Scientist: The target is a YlxR family protein from Coriobacteriia: MSQQRKQPIRTCIACRSTSDKRKLLRIVKGTDGHIDCDATGKCAGRGAYLCPVTACFEMARKRRLLDRALKTSLNNDDYQRLQDQFKALIESEVPGLGTVN

The starting binder is a nanobody, numbered sequentially along its chain: QVQLVESGGGLVQPGGSLRLSCAASGFTTPPDAVAWFRQAPGKEREGVSWLEVPDGATTYVDSVKDRFTISRHNANNTVYLQMNMLKPEDTAIYYCAAWTELKGTPDVLFDEYWGQGTQVTVSS

Co-folded model of the target and the binder:
Amino acid sequence: MSQQRKQPIRTCIACRSTSDKRKLLRIVKGTDGHIDCDATGKCAGRGAYLCPVTACFEMARKRRLLDRALKTSLNNDDYQRLQDQFKALIESEVPGLGTVN
Amino acid sequence: QVQLVESGGGLVQPGGSLRLSCAASGFTTPPDAVAWFRQAPGKEREGVSWLEVPDGATTYVDSVKDRFTISRHNANNTVYLQMNMLKPEDTAIYYCAAWTELKGTPDVLFDEYWGQGTQVTVSS
């Protein structure tokens, strides 16, 4: 367990590493039921977190961890769309993932 | 008062086998996931294998795939890691870990639990 209590911590649903939520990528089931990566961390809905590396997304995809974490069914097209969103975010803003001003 | 207690580590020759055990107690509900991690001298702790408790799905890092097998015995809440064809690079302290999902939150949050670790040494 972290001894630093100044920032919220989250657990990657794939590799189970814990860190400041600003270092993780949030995937959210919005109030409308739509599933998206959430670069802002502010979208309303149920969120699950992954390390911002493709290996953790691939583990989640293979084990279908998002279905269980977000309490919904995702088909292969959903996972492909999320994979594309995930890759775009980690390529463009790795230092800024999870950071909210 | 959840406790995880590892046992079964020791010194083994290359090519040998060991079975690690992780006795779990104090869970009021089954964990959502269990895993084995290891930490070699001078390195960061790394995940080795994971088991999703609801459906039994397993994942392994590539370096141990086909050599290590994670399993869980439901009746006694014990997690195992069968390690075959051991190599010197498998030398590490091995930790058992478990996660339980917190209820009542919009974000998915977990309590995490760790054992004290058990030493595995593969001499070459």
């Amino acid at each position: 367990m972290s001894q630093q209590r100044k920032q919220p911590i989250r657990t990657c649903i794939a590799c189970r590493s814990t860190s400041d939520k600003r270092k993780l990528l949030r995937i959210v089931k919005g109030t409308d039921g739509h599933i998206d990566c959430d670069a802002t961390g502010k979208c309303a809905g149920r969120g699950a977190y992954l390390c911002p590396v493709t290996a953790c997304f691939e583990m989640a995809r293979k084990r279908r961890l998002l279905d269980r974490a977000l309490k919904t069914s995702l088909n292969n097209d959903d996972y492909q769309r999320l994979q594309d969103q995930f890759k775009a975010l980690i390529e463009s803003e790795v230092p800024g993932l999870g950071t909210v001003n | 008062q959840v406790q995880l207690v590892e046992s079964g580590g020791g010194l083994v020759q290359p090519g040998g086998s060991l079975r690690l055990s992780c006795a779990a107690s104090g869970f009021t509900t089954p964990p959502d996931a269990v895993a084995w991690f290891r930490q070699a001298p001078g390195k960061e702790r790394e995940g080795v294998s994971w088991l999703e408790v609801p459906d039994g799905a397993t994942t392994y890092v590539d370096s141990v795939k086909d050599r290590f097998t994670i399993s869980r015995h439901n009746a006694n809440n014990t997690v195992y890691l069968q390690m075959n064809m051991l190599k010197p690079e498998d030398t590490a302290i091995y930790y058992c870990a478990a996660w339980t999902e917190l209820k009542g939150t919009p974000d998915v949050l977990f309590d995490e639990y760790w054992g004290q670790g058990t030493q595995v040494t593969v001499s070459s």

What is the site like?

Colleague: It is rich in arginine. The binder's CDR3 lies along target strand residues R46 to Y49 and the loop around R10, while CDR2 meets C15, R16 and helical residues including M59 and R68. All structures and outcomes here are computed, with nothing measured in the lab. Each variant is compared with its parent, the best design so far.

Scientist: Do E52→R, D107→Q and F110→L make the nanobody bind better?

Colleague: No, predicted binding is far worse, with no reliable pose. E52 in CDR2 pairs with target R16 and R68, and D107 in CDR3 with R10 and R26. Reversing one charge and erasing the other probably hurts, although leucine may also fit target T11 and I13 less well than F110.

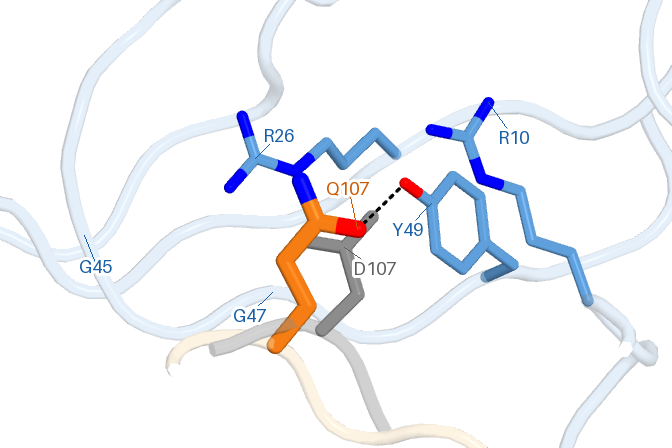
D107→Q near target R10, R26 and Y49, with the old side chain gray, the new one orange and target residues blue. These views use one predicted model apiece and draw its polar contacts as dashes; the text follows the consensus of the predictions, so the two can differ.

Scientist: With P106→D and D111→Y in CDR3, does it still hold on?

Colleague: Yes, and better in the prediction, so this becomes the parent. Position 106 keeps its backbone hydrogen bond to target G47, and Y111 packs against target Q7 and P8, where aspartate had no steady partner. The pose shifts, and binder F110 gains a backbone bond to target I9. Either replacement could be responsible.

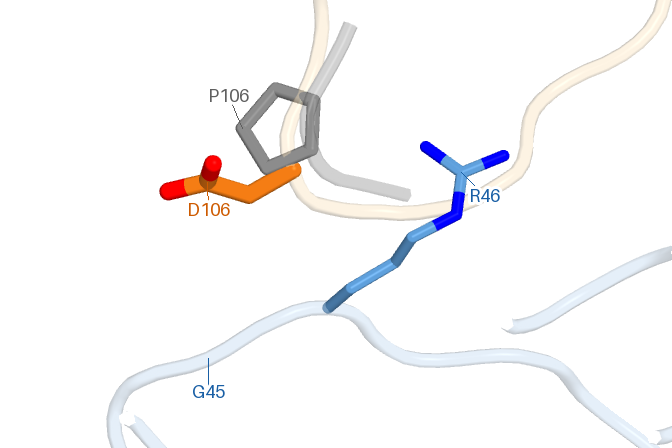
P106→D beside target G45 and R46.

Scientist: Were it to carry W99→Q and D107→Q, how would it fare?

Colleague: Likely far worse, and no pose is dependable. Glutamine offers neither the broad ring that W99 in CDR3 lays against target R16 nor the charge behind D107's salt bridges.

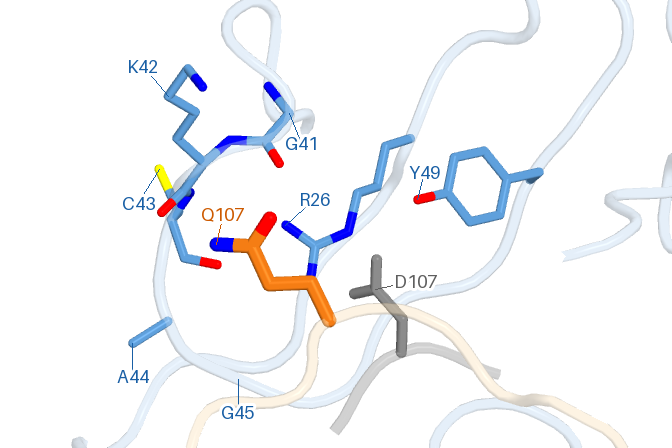
D107→Q near target R26, G45 and Y49.

Scientist: Does W99→Q with D107→Y improve binding?

Colleague: No, computed binding falls steeply, again without a trustworthy pose. Tyrosine is bulky and neutral where aspartate meets two target arginines, but the missing tryptophan could matter too.

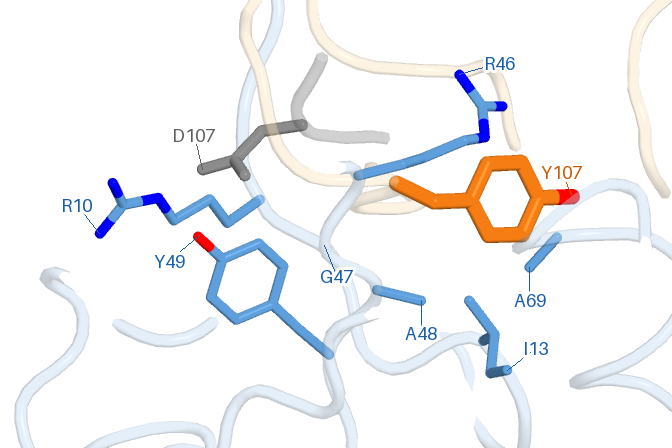
D107→Y overlaid on the parent's pose, near target R10, R46 and Y49.

Scientist: Does the grip survive A57→R, K103→P and Y111→D?

Colleague: It is predicted to weaken greatly. A57 in CDR2 rests against target R63, whereas arginine, possibly repelled, only grazes D67, T72 and S73 in a shifted pose. Position 111 gives up target Q7 and P8. Position 103, in CDR3, has no steady partner either way.

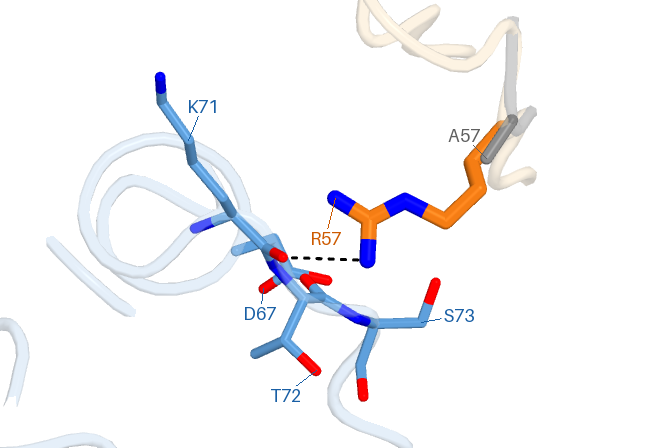
A57→R near target D67, T72 and S73, with the parent overlaid on the new pose.

Scientist: How would T59→R with D106→I compare?

Colleague: Likely much worse, with no credible pose. T59 in CDR2 packs against target M59, and arginine would bring bulk and positive charge near R63. Isoleucine might also distort the backbone that bonds to target G47.

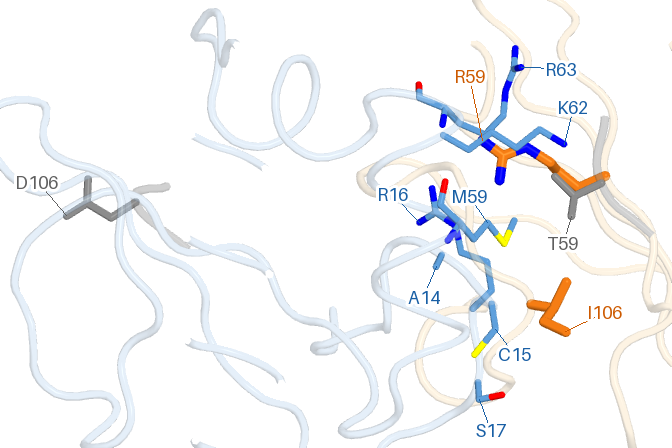
T59→R and D106→I overlaid on the parent's pose, with target R16, M59 and R63.

Scientist: Do E101→D, L109→M and Y113→R in CDR3 help?

Colleague: No, modelled binding drops sharply and the pose is uncertain. The shorter aspartate may not reach E101's partner, target R46, and methionine may fit P8, I9 and R10 less snugly. Y113 has no steady contact, but arginine adds charge that this target may repel.

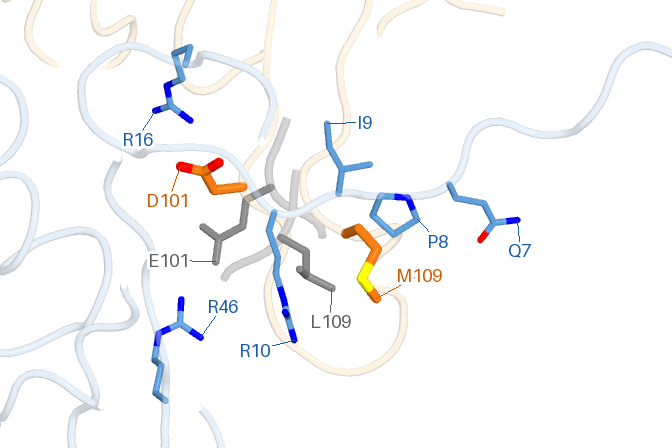
E101→D and L109→M overlaid on the parent's pose, near target P8, R10 and R46.

Scientist: Does it hold as well with L109→I and F110→D?

Colleague: No, far less well by prediction. Isoleucine keeps leucine's partners, and D110 even adds a hydrogen bond to target T11 and a salt bridge to R16. But binder V108 loses packing against target R46 and G47, so the new polar contacts may come at the expense of the loop's fit.

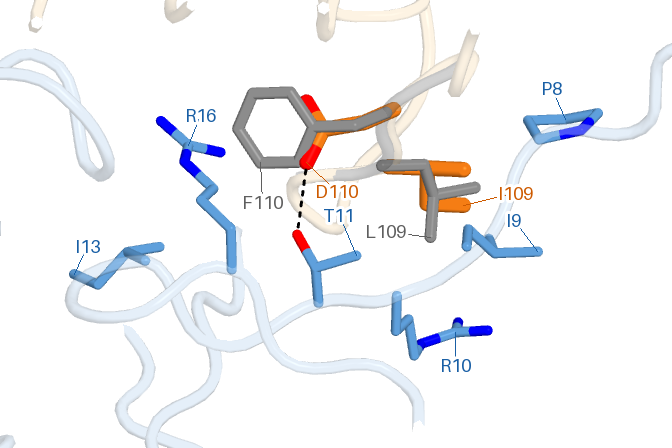
L109→I and F110→D near target I9, T11 and R16.

Scientist: What would D106→N with D107→N do?

Colleague: Binding would likely be far weaker, and no pose is convincing. Asparagine nearly preserves aspartate's shape, which suggests charge matters, most plausibly at 107, between target R10 and R26.

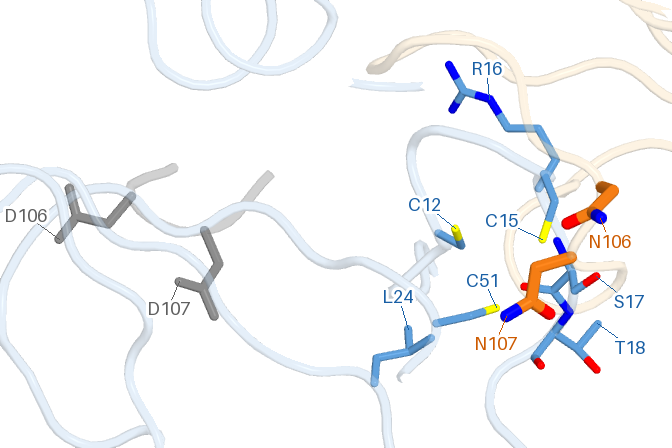
D106→N and D107→N overlaid on the parent's pose, with target C15, R16 and T18.

Scientist: Is binding stronger with D107→W and L109→F?

Colleague: No, it is expected to be much weaker, with no settled pose. Tryptophan cannot form D107's salt bridges, and both rings may crowd the space around target R10.

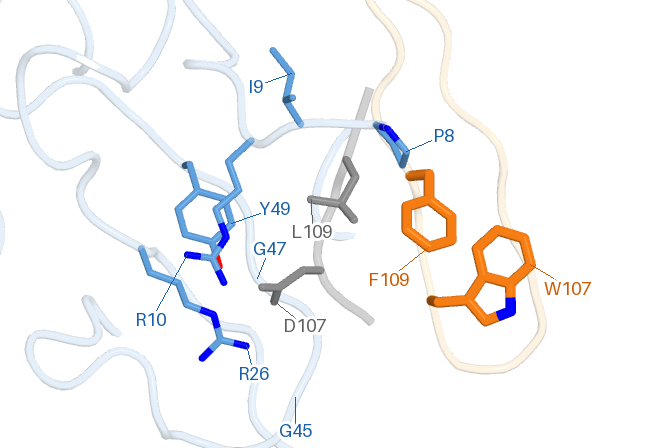
D107→W and L109→F overlaid on the parent's pose, near target R10, R26 and Y49.

Scientist: Does A57→G alone keep its hold?

Colleague: Yes, and the predicted hold improves, making this the parent. Position 57 now only brushes target R63, while binder E52 gains packing against R68. Removing the methyl group may let CDR2 settle more comfortably.

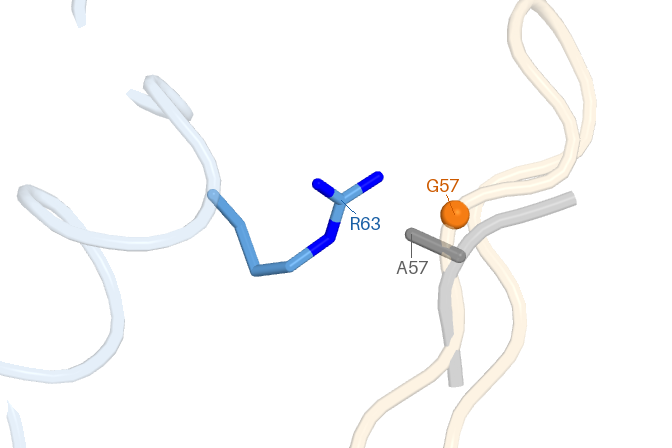
A57→G beside target R63.

Scientist: How would D106→E fare?

Colleague: Likely on par, so the parent stays. Glutamate keeps the charge and trades the backbone bond to target G47 for packing against G45, apparently an even exchange.

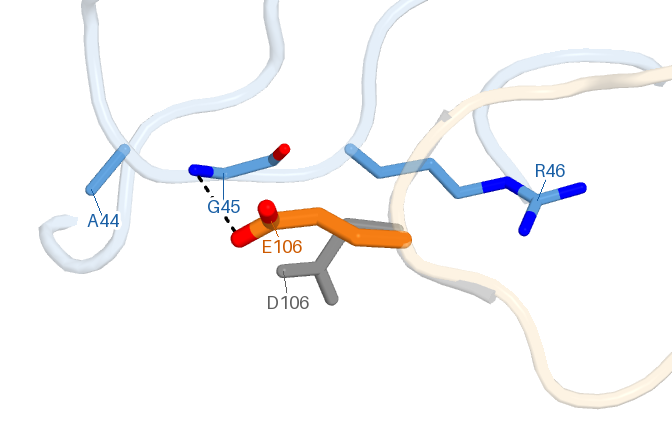
D106→E near target A44, G45 and R46.

Scientist: Do K103→P and D106→P strengthen binding?

Colleague: No, predicted binding is far poorer. Neither proline makes steady contact, binder D107 loses its salt bridge to target R10, and V108 comes off R46. Proline at 106 bonded to G47 in the starting design, so the trouble may lie in this combination stiffening the loop.

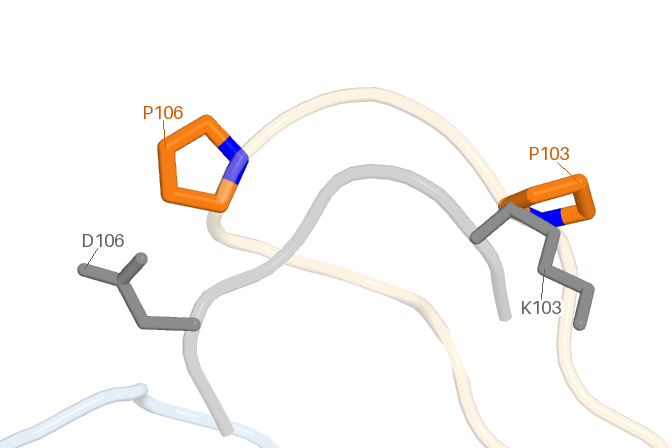
K103→P and D106→P, with the parent overlaid on the new pose and no target residue close enough to draw.

Scientist: Is the hold maintained with A33→N and F110→A?

Colleague: No, the computed loss is large. N33 in CDR1 packs against target R16, which alanine only skims. A110 keeps the backbone bond to target I9 but loses packing on T11. The salt bridges also rearrange: binder E52 loses R16, and E101 switches to it from R46.

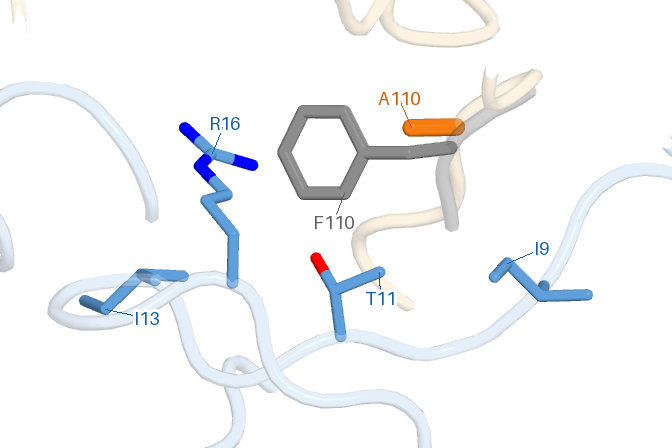
F110→A near target I9, T11 and I13.

Scientist: Were it to carry D55→N, L102→A and K103→P, how would it do?

Colleague: Likely better, and all three carry forward. N55 in CDR2 gives up salt bridges to target R63 and R68, but D32 in CDR1 now pairs with R16 and R68, while E52 leaves R16 and packs against R63. A102 still touches target P8, and P103 has no steady partner. Redistributed charge pairing may explain the gain, though no replacement is isolated.

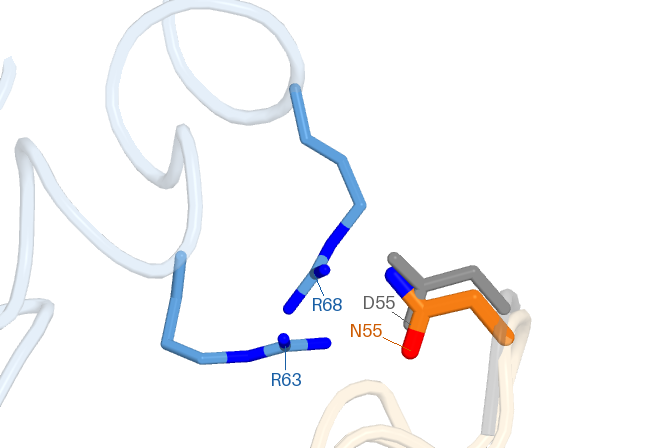
D55→N beside target R63 and R68.

Scientist: Do T58→Y and T59→S in CDR2 improve binding?

Colleague: No, it declines heavily in the prediction. The threonines' contacts, faint with target R63 and firmer with M59, disappear. The pose shifts, breaking the salt bridges from binder D32 to R16 and E52 to R63. Serine may be too small, or tyrosine too large.

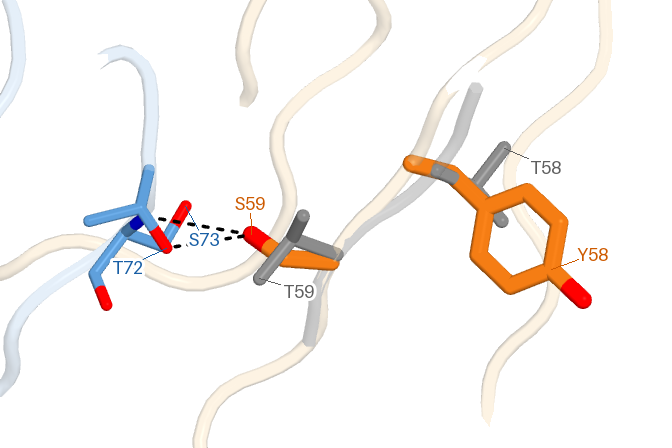
T58→Y and T59→S near target T72 and S73, with the parent overlaid on the new pose.

Scientist: Does it hold on with T105→P and Y113→N in CDR3?

Colleague: Far less well, as modelled. Only glancing contacts with target R46 and Q3 vanish, which doesn't explain so large a drop.

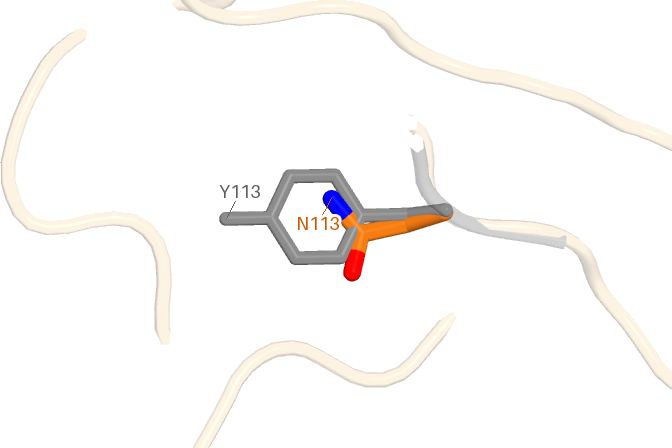
Y113→N, with the parent overlaid on the new pose and no target residue close enough to draw.

Scientist: How would T59→W alone compare?

Colleague: Likely far worse. Tryptophan hardly touches target M59, binder W50 loses its hydrogen bond to C15, and E52 loses packing against R63 and R68. The large ring probably pushes CDR2 out of place.

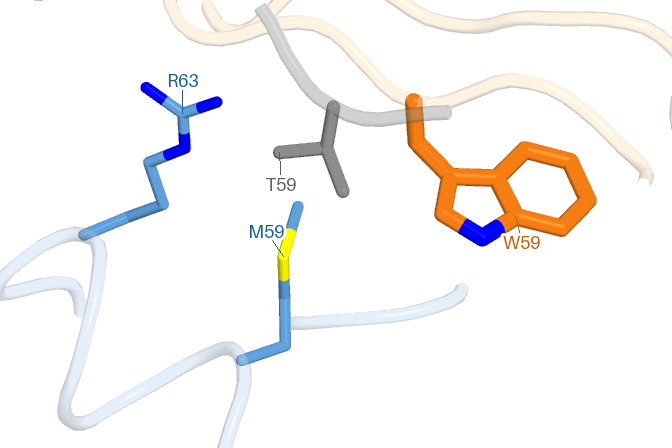
T59→W near target M59 and R63.

Scientist: Which design comes out best overall?

Colleague: The one carrying D55→N, A57→G, L102→A, K103→P, P106→D and D111→Y. It is predicted to bind far better than the start, with a confidently modelled interface: QVQLVESGGGLVQPGGSLRLSCAASGFTTPPDAVAWFRQAPGKEREGVSWLEVPNGGTTYVDSVKDRFTISRHNANNTVYLQMNMLKPEDTAIYYCAAWTEAPGTDDVLFYEYWGQGTQVTVSS

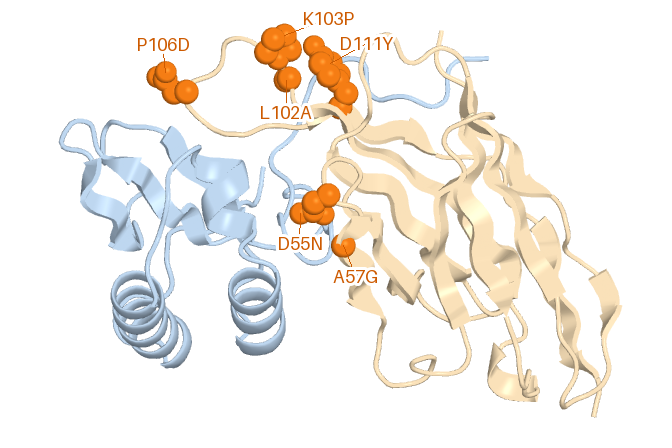
The final complex, with the target pale blue, the binder pale orange and the changed side chains as orange spheres.

Scientist: So what does this target want from a binder?

Colleague: The predictions favor well-placed acids facing its arginines: binder D32 against R16 and R68, E52 against R63 and R68, E101 against R46, and D107 against R26. Every variant replacing D107 loses a reliable pose, though always alongside other replacements. An extra salt bridge is no guarantee, and the one at 55 can be spared in the right combination.

They also favor close packing: binder W50 on target C15 and M59, W99 on R16, and L109, F110 and Y111 along the loop from K6 to I13. Backbone bonds from binder V108 to G47 and F110 to I9 help anchor CDR3. Glycine suits position 57, threonine suits 59, and either acid serves at 106.

They argue against bulk at 59 and, less directly, against adding arginines, neutralizing 107 or removing the ring at 110. Proline in CDR3 depends on context, since K103→P appears in both the best design and much poorer variants.